The target was nicotinic acid phosphoribosyltransferase from Erysipelotrichaceae, or possibly one domain of it. The binding site combined an exposed loop with the helical surface beside it.

Target sequence: MIIISCPIKQDFVIETVEAIDTFQYKYEGKNGINLSFSVNTEDIEDAIKVAKAAIKSTEVGAVLYFQVKAA

Starting antibody Fv: VH: EVQLVQSGAEVKKPGASVKVSCKASGYNINFHVEHWVRQAPGQGLEWIGGIIPLLESPKYRQKFQGRVTMTADTSTSTVYMELSSLRSEDTAVYYCARIKKFRHRGGAVYAFDVWGQGTLVTVSS VL: DVQVTQSPSSLSASVGDRVTITCRSSQSLVDSKGNNLLSWYLHKPGKAPQLLIYEASNRYSGVPDRFSGSGSGTDFTLTISSLQPEDFATYYCMQLYSTPFTFGQGTKVEIK

Folding the sequences together gives this model.
Amino acid sequence: MIIISCPIKQDFVIETVEAIDTFQYKYEGKNGINLSFSVNTEDIEDAIKVAKAAIKSTEVGAVLYFQVKAA
Amino acid sequence: EVQLVQSGAEVKKPGASVKVSCKASGYNINFHVEHWVRQAPGQGLEWIGGIIPLLESPKYRQKFQGRVTMTADTSTSTVYMELSSLRSEDTAVYYCARIKKFRHRGGAVYAFDVWGQGTLVTVSS
Amino acid sequence: DVQVTQSPSSLSASVGDRVTITCRSSQSLVDSKGNNLLSWYLHKPGKAPQLLIYEASNRYSGVPDRFSGSGSGTDFTLTISSLQPEDFATYYCMQLYSTPFTFGQGTKVEIK
């Protein structure tokens, strides 16, 4: 499980992360600004790195305030 | 259009090394896994290994462990496979391929949807 | 290692014939979600391999309806319902259940 803390553009973040082919990310729900995703790898640090990079690589994500951490 | 374009044919002597490139276009390689497969003359297809370009995290078939190195240059959207200590049995067409995620029944499955055109490597004395 | 074995190794058929190729795995290819991690490819000399079927039975985009896949667990089948001249090629099954990923030995389909 990873958590992405993002106060705005949450639907965009969900769509972006679930489109990643490197790992299988699945949106599981939210609590406030915290979006929860399951992922099909035990390498949680790698999953965090890929998710951060994917969001940052978009025009919207490049200017978002967000964090990605282990659950 | 999604494409993988490989470097040209190579002729090598036994004991040398070869480095084959595979340039991706139409997608961002950082969010995929890139693989290598070869076919020797008269033989079937053989998986060599794969790499996650963003992480430079390779996995190799045991048979090639110690002789194969897979790397990536994300600034040029290119992955590489280097095979060292070449033998005549390494003569083959080498393909790069990307693995694609397909959404299916509450999850995802994978297959190789796009392949490079192949690179003939000939090892002869 | 997971082994996959194709049958037959080669066959000859006429245009319009129904062709059946089998692939058998040394162990079940079913993942924890119930997916069969087997794919089928077509390969012509001098060309890149082409994906036909993923997850045992799902036709890849642009693949003609005459190609179909079936089976589960350890036994899988590729069927070409009405063979066309462009279908002569070698066909491979591939397991993606565990590394090393492995291909069947291939089935060469020749047009009479």
């Amino acid at each position: 499980m990873i958590i992405i803390s993002c106060p705005i553009k949450q639907d965009f973040v969900i769509e972006t992360v679930e489109a990643i082919d490197t790992f299988q990310y699945k949106y599981e729900g939210k609590n406030g600004i915290n979006l929860s995703f399951s992922v099909n790898t035990e390498d949680i640090e790698d999953a965090i790195k890929v998710a951060k990079a994917a969001i940052k690589s978009t025009e919207v994500g490049a200017v978002l305030y967000f964090q990605v951490k282990a659950a | 259009e999604v494409q993988l374009v490989q470097s040209g044919a190579e002729v090598k002597k036994p004991g040398a090394s070869v480095k084959v490139s595979c340039k991706a276009s139409g997608y961002n390689i950082n969010f995929h896994v890139e693989h290598w497969v070869r076919q020797a003359p008269g033989q079937g297809l053989e998986w060599i290994g794969g790499i996650i370009p963003l992480l430079e995290s390779p996995k190799y078939r045991q048979k090639f462990q110690g002789r194969v190195t897979m790397t990536a240059d994300t600034s040029t959207s290119t992955v590489y496979m280097e095979l060292s200590s070449l033998r005549s049995e390494d003569t083959a067409v080498y393909y790069c391929a990307r693995i694609k995620k397909f959404r299916h029944r509450g999850g995802a499955v994978y297959a190789f949807d796009v392949w490079g055109q192949g690179t003939l490597v000939t090892v002869s004395s | 290692d997971v082994q996959v074995t194709q049958s037959p190794s080669s066959l000859s058929a006429s245009v319009g014939d129904r062709v059946t190729i089998t692939c058998r795995s040394s162990q079940s290819l079913v993942d924890s979600k119930g997916n069969n991690l087997l794919s089928w490819y077509l390969h012509k000399p001098g060309k890149a391999p082409q994906l036909l079927i993923y997850e045992a039975s799902n036709r890849y985009s642009g693949v003609p309806d005459r190609f179909s896949g079936s089976g589960s667990g350890t036994d899988f089948t590729l069927t070409i319902s009405s063979l066309q001249p462009e279908d002569f090629a070698t066909y491979y099954c591939m397991q993606l259940y565990s590394t090393p990923f492995t291909f069947g030995q291939g089935t060469k389909v020749e047009i009479k």

Residues are numbered sequentially along each chain, not by an antibody scheme. Every structure and every effect on binding described here came from computation rather than experiment.

In the starting model, the heavy chain supplied the interface and the light chain made no steady contact. In CDR-H1, heavy F31 hydrogen-bonded through its backbone to target D21 and T22 and packed against target A53, A54 and S57, while heavy H32 also bonded to D21 and T22. In CDR-H2, heavy I52, L54 and L55 formed a nonpolar patch spanning loop and helix. From CDR-H3, heavy K101 reached target E18, I20 and D21, and heavy A108 met target Q24.

Trial 1 introduced heavy V33T, and predicted affinity stayed about the same. Valine had rested against target T22, whereas threonine, similar in shape but more polar, only grazed it. That contact apparently contributed little, and the starting design remained the current lead.

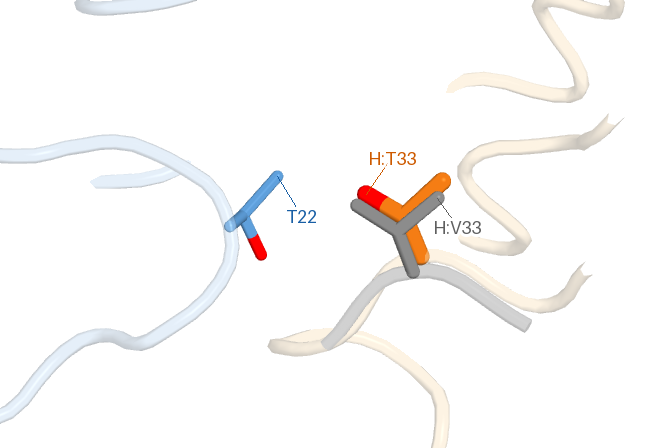
Heavy V33T beside target T22, with the old side chain in gray, the new one in orange and the target in blue. Throughout, dashed lines are the polar contacts of just the one model drawn; the discussion ignores those that don't recur across predictions.

Trial 2 combined heavy F31Y, K101V and R103Q, and the modelled interaction got weaker. The variant could not be placed confidently, so its contacts were unknown. Heavy R103 had lacked a steady partner, making the other mutations likelier causes: tyrosine added a hydroxyl near target A53 and A54, and valine could not reproduce the lysine's hydrogen bonds to the backbone of target E18 and I20.

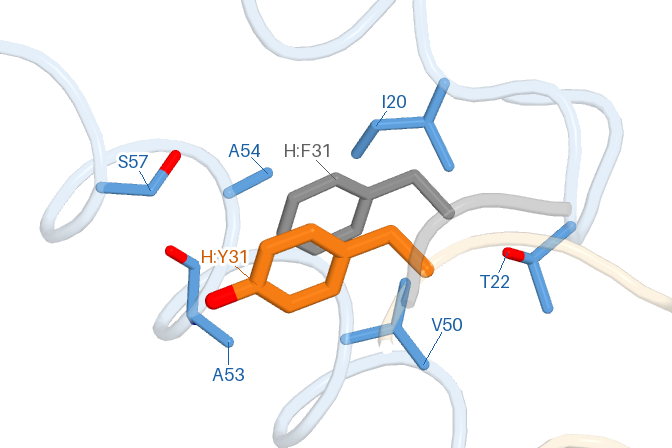
Heavy F31Y, laid onto the earlier design's pose, near target T22, A53, A54 and S57.

Heavy L55W, in trial 3, was predicted to destabilize the complex. Leucine had fitted among target F23, D46, K49 and V50. No reliable binding orientation emerged with tryptophan, whose indole ring may have been too bulky for that space.

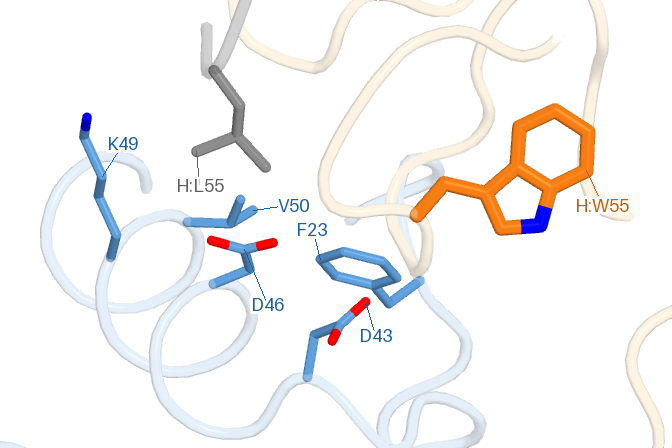
Heavy L55W, laid onto the earlier design's pose, among target F23, D46, K49 and V50.

With heavy S57K in trial 4, predicted affinity increased. This CDR-H2 serine had made no steady contact, but lysine formed salt bridges with target D43 and D46. Its length and positive charge probably let it use an acidic patch beyond the reach of serine. The variant became the current lead.

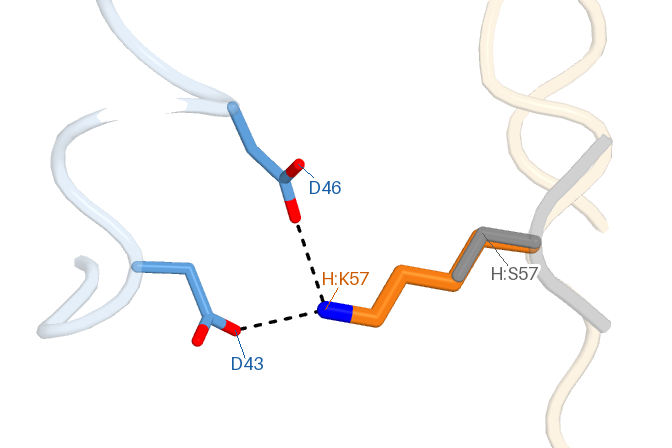
Heavy S57K with target D43 and D46.

Trial 5 tested heavy A108T and left the modelled interaction essentially unchanged. Threonine packed against target Q24 as alanine had, although the backbone hydrogen bond to that residue disappeared. Either the bond mattered little or the larger side chain compensated. The mutation was not kept.

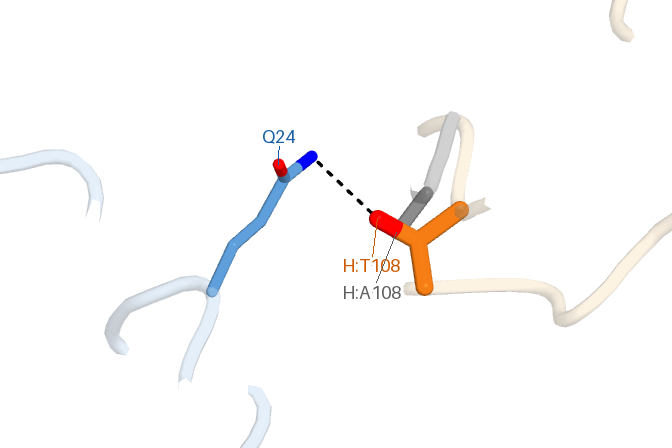
Heavy A108T next to target Q24.

Trial 6 brought together heavy N30S, F31V and I99L, and predicted affinity decreased. Valine preserved the backbone bonds to target D21 and T22, but on the helix it reached only A54, losing A53 and S57. Heavy positions 30 and 99 stayed at the margin of contact. New interactions, including hydrogen bonds from heavy N28 to target S57 and from heavy Y110 to the target D21 backbone, did not compensate. Loss of the aromatic ring was a plausible cause, though it was not isolated.

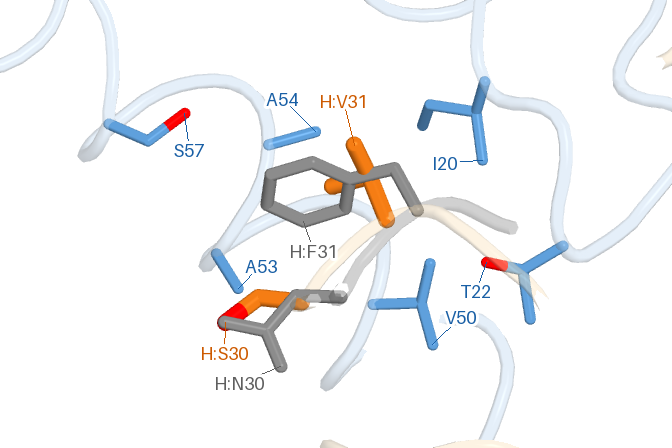
Heavy F31V and N30S near target T22, A53, A54 and S57.

In trial 7, heavy K57D made the modelled interaction weaker. The salt-bridging lysine gave way to a negative side chain, which target D43 and D46 would be expected to repel. This remained an inference, since the variant's placement was uncertain.

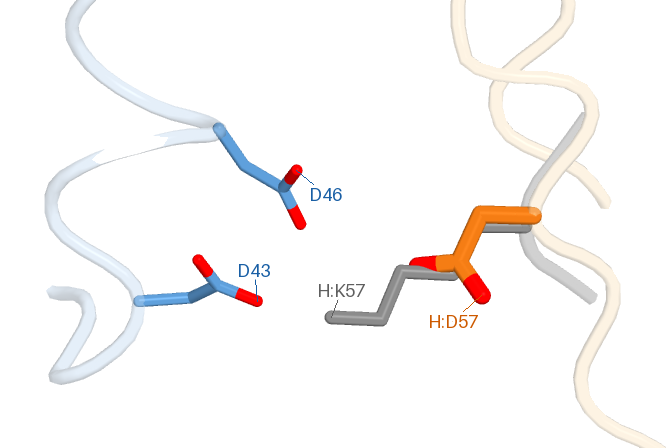
Heavy K57D with target D43 and D46.

Trial 8 took heavy I99L alone, and it was predicted to stabilize the complex. Both isomers only brushed target D21, so their own contacts did not explain the result. Heavy Y110 again gained a hydrogen bond to the target D21 backbone, suggesting an indirect effect on how CDR-H3 settled. This variant became the current lead, and it pointed to heavy F31V, N30S or both as the source of the loss in trial 6.

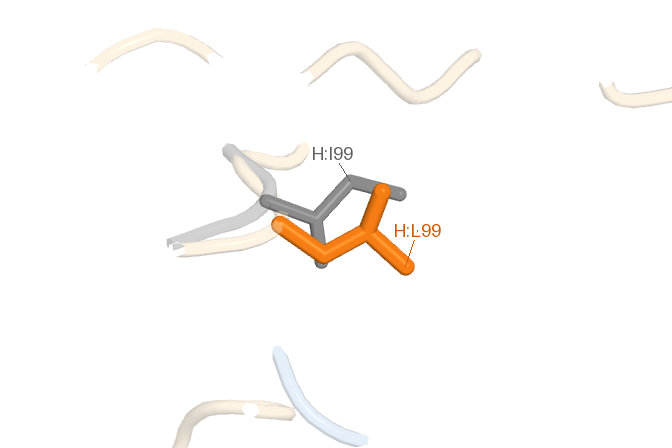
Heavy I99L, with no target residue close enough to be drawn.

Trial 9 applied heavy N30T, L99R and K101L, and the modelled interaction got stronger. Arginine at heavy 99 donated hydrogen bonds to the backbone of target D21 and T22, which a leucine side chain could not do. At heavy 101, leucine gave up the lysine's bonds to the backbone of target E18, I20 and F23, kept its own backbone bond to D21, and packed against D21 and Q24. Heavy T30 had no steady contact.

The neighbors adjusted too. Heavy H32 gained a bond to target D21 and heavy Y110 to the target T22 backbone. Meanwhile, the backbone bonds from heavy F31 to target D21 and from heavy H32 to target T22 were lost, as was the packing of heavy V33. The reorganized hold on the loop probably explained the gain, but no single mutation could be credited. All three passed into the current lead.

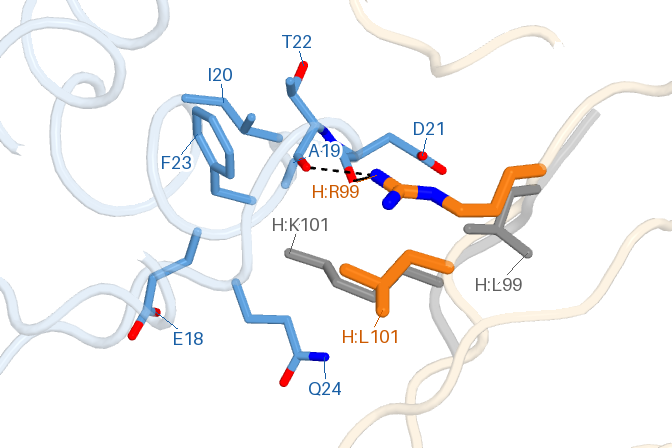
Heavy K101L and L99R along the target segment from E18 to Q24.

Predicted affinity decreased with heavy L101R in trial 10. Arginine retained the leucine's contacts and added hydrogen bonds to the backbone of target E18 and I20, while heavy A108 engaged target Q24. However, heavy Y110 left target D21, T22 and Q24 and bonded to target N40 instead. The added bonds seemed to be worth less than the tyrosine's former position, a reminder to judge a mutation by its neighbors' contacts as well as its own.

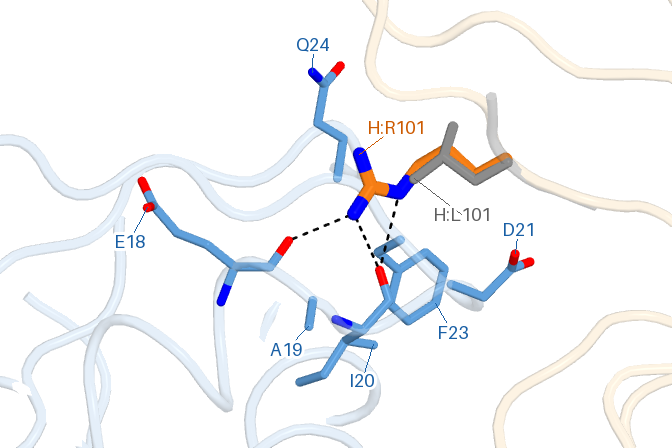
Heavy L101R near target E18, I20, D21 and Q24.

Heavy F31N, L101H and R103Y, together in trial 11, were predicted to destabilize the complex. Asparagine maintained backbone bonding to the loop but lost the packing against target A53 and S57. Histidine bonded to target I20 and D21, yet heavy Y110 again lost its hold on the loop. Tyrosine at heavy 103 preserved a bond to the target E18 backbone that arginine made in the current lead. Heavy positions 31 and 101 were therefore the likelier causes.

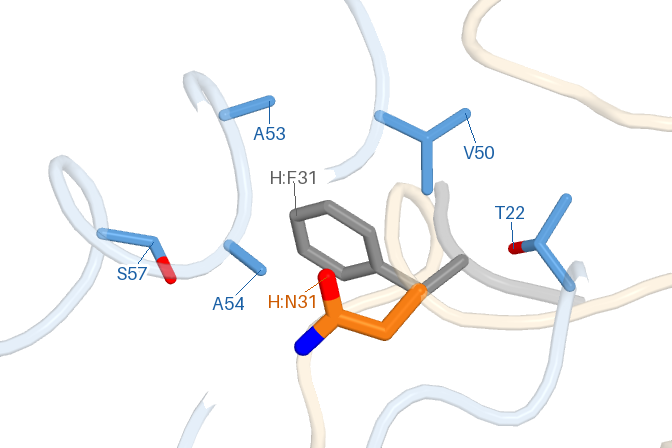
Heavy F31N near target T22, A53, A54 and S57.

Trial 12 combined heavy K57G, L101W and R103T, and predicted affinity decreased sharply. The model gave no dependable arrangement of the complex. Glycine could not form the salt bridges to target D43 and D46, tryptophan may have crowded the loop, and threonine was perhaps too short to reach target E18. Their effects could not be separated.

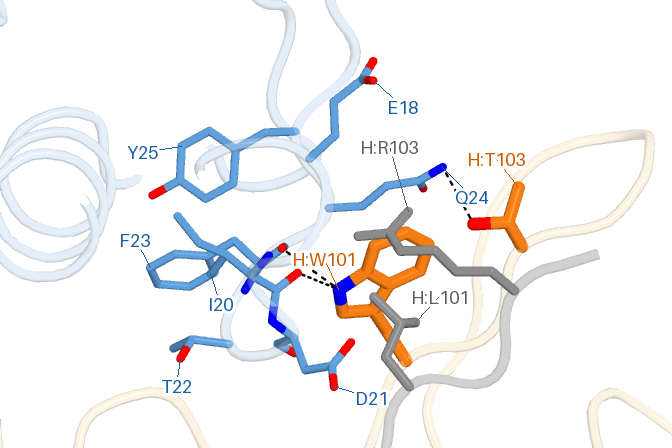
Heavy L101W and R103T near target E18, D21, Q24 and Y25.

With heavy L55N, K57H and L101R in trial 13, the modelled interaction got much weaker, and the binding geometry was again unresolved. Asparagine put a polar group where leucine had lain against target D46, K49 and V50. Histidine, mostly uncharged at neutral pH, was probably a poor partner for the acidic patch, and heavy L101R had already been unfavorable alone.

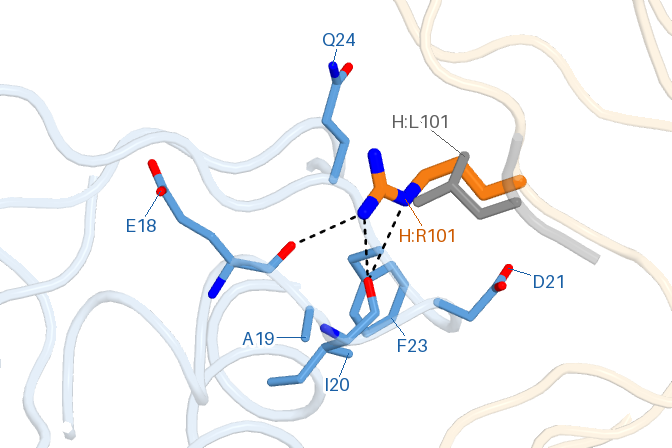
Heavy L101R beside target E18, I20, D21 and Q24.

Trial 14 made the single mutation heavy K57I, which was predicted to destabilize the complex greatly. The salt bridges vanished, leaving isoleucine in only glancing contact with target D46. The antibody also shifted: heavy F31 lost its bonds to target T22 and moved from target A54 to K56, while heavy F102 settled against target A54. This suggested that the lysine helped orient the whole binder.

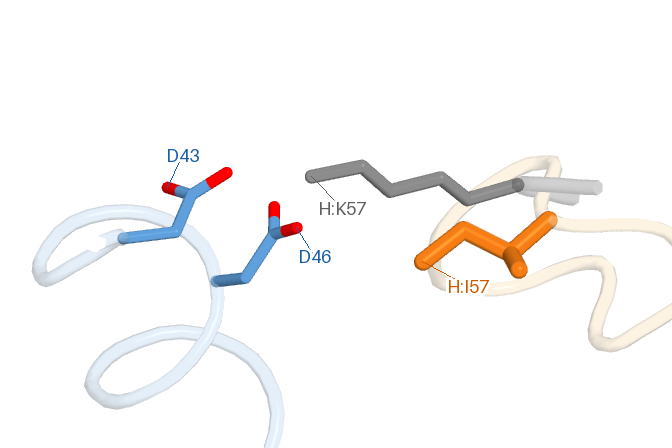
Heavy K57I with target D43 and D46.

Heavy K57Y, in trial 15, brought a large decrease in predicted affinity. Tyrosine found no steady partner in place of the salt bridges, and the antibody moved, again drawing heavy F31 away from target T22 and A54. New packing elsewhere, such as heavy F102 against target V50, did not make up for it. Neither aliphatic nor aromatic bulk appeared to substitute for positive charge here.

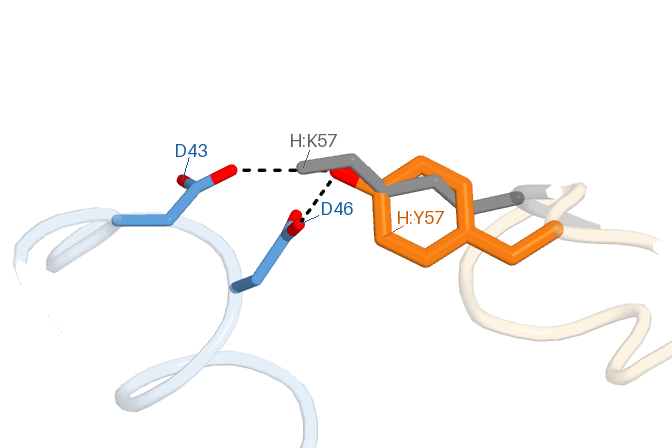
Heavy K57Y with target D43 and D46.

Trial 16 introduced heavy K100H, L101H and Y110H, and the modelled interaction became far weaker. Heavy position 100 remained peripheral. Histidine at heavy 101 kept the packing but lost the backbone bond to target D21. At heavy 110, the shorter histidine bonded to target Q24 instead of the D21 and T22 backbone. Heavy R99 and R103 also lost their bonds to the target backbone, suggesting that the CDR-H3 contacts depended on one another.

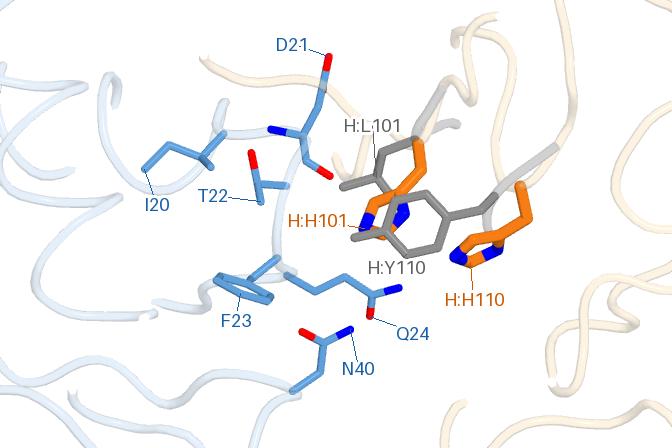
Heavy L101H and Y110H near target D21, T22, Q24 and N40.

In trial 17, heavy F31L, R103N and Y110N were predicted to destabilize the complex severely. Leucine at heavy 31 retained only the packing against target S57. Heavy N110 scarcely reached target D21, and heavy N103 exchanged the bond to target E18 for a backbone bond to D21. The antibody changed position, separating heavy H32 from target D21 and heavy I52 from target F23. Removing both aromatic rings may have loosened the hold on helix and loop together, though no mutation was isolated.

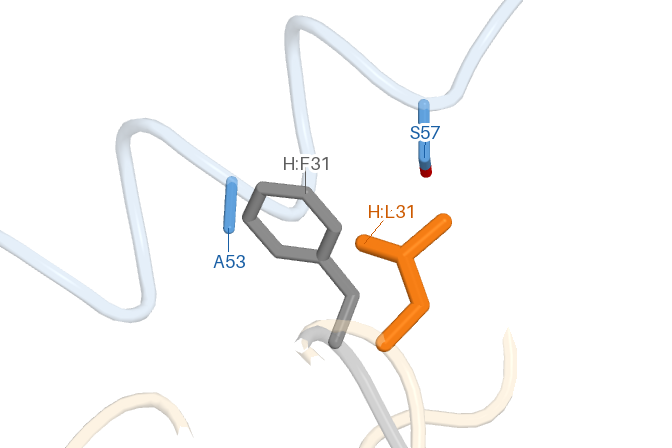
Heavy F31L near target A53 and S57, with the old binder laid onto the new pose.

The best design overall was that of trial 9, which differed from the start by heavy N30T, S57K, I99R and K101L. Its modelled interaction was far stronger than the starting design's, although confidence in the predicted interface was only moderate.

Final design: VH: EVQLVQSGAEVKKPGASVKVSCKASGYNITFHVEHWVRQAPGQGLEWIGGIIPLLEKPKYRQKFQGRVTMTADTSTSTVYMELSSLRSEDTAVYYCARRKLFRHRGGAVYAFDVWGQGTLVTVSS VL: DVQVTQSPSSLSASVGDRVTITCRSSQSLVDSKGNNLLSWYLHKPGKAPQLLIYEASNRYSGVPDRFSGSGSGTDFTLTISSLQPEDFATYYCMQLYSTPFTFGQGTKVEIK

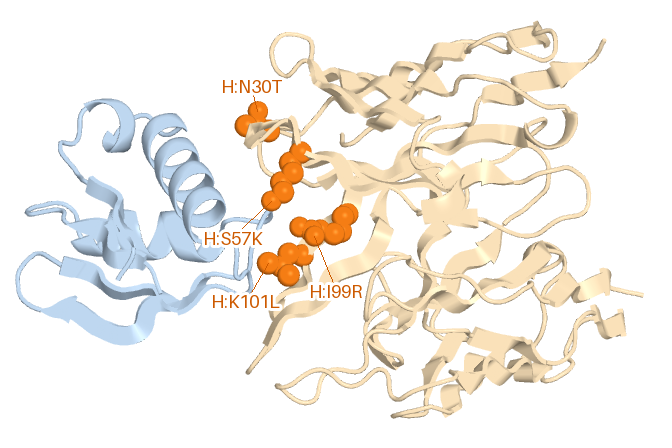
The whole final complex, with the target in pale blue, the binder in pale orange and the side chains that differ from the start as orange spheres.

Taken together, the predictions favored a binder that matched three features of this target. The acidic patch at target D43 and D46 called for a long, positively charged side chain at heavy 57, where lysine outperformed serine, aspartate, isoleucine and tyrosine. The helical surface suited nonpolar packing by heavy F31, L54 and L55, with heavy I52 against the adjoining loop. The exposed backbone of target D21 and T22 suited long hydrogen-bond donors, heavy R99 and Y110, supported by H32, by leucine at heavy 101 and by heavy R103 reaching target E18.

Threonine was tolerated at heavy 33 and 108, without predicted benefit. The clearest things to avoid were losing the charge at heavy 57, tryptophan at heavy 55 and arginine at heavy 101. Smaller replacements for heavy F31 and Y110 were also disfavored in the predictions, though that evidence came only from combined mutations.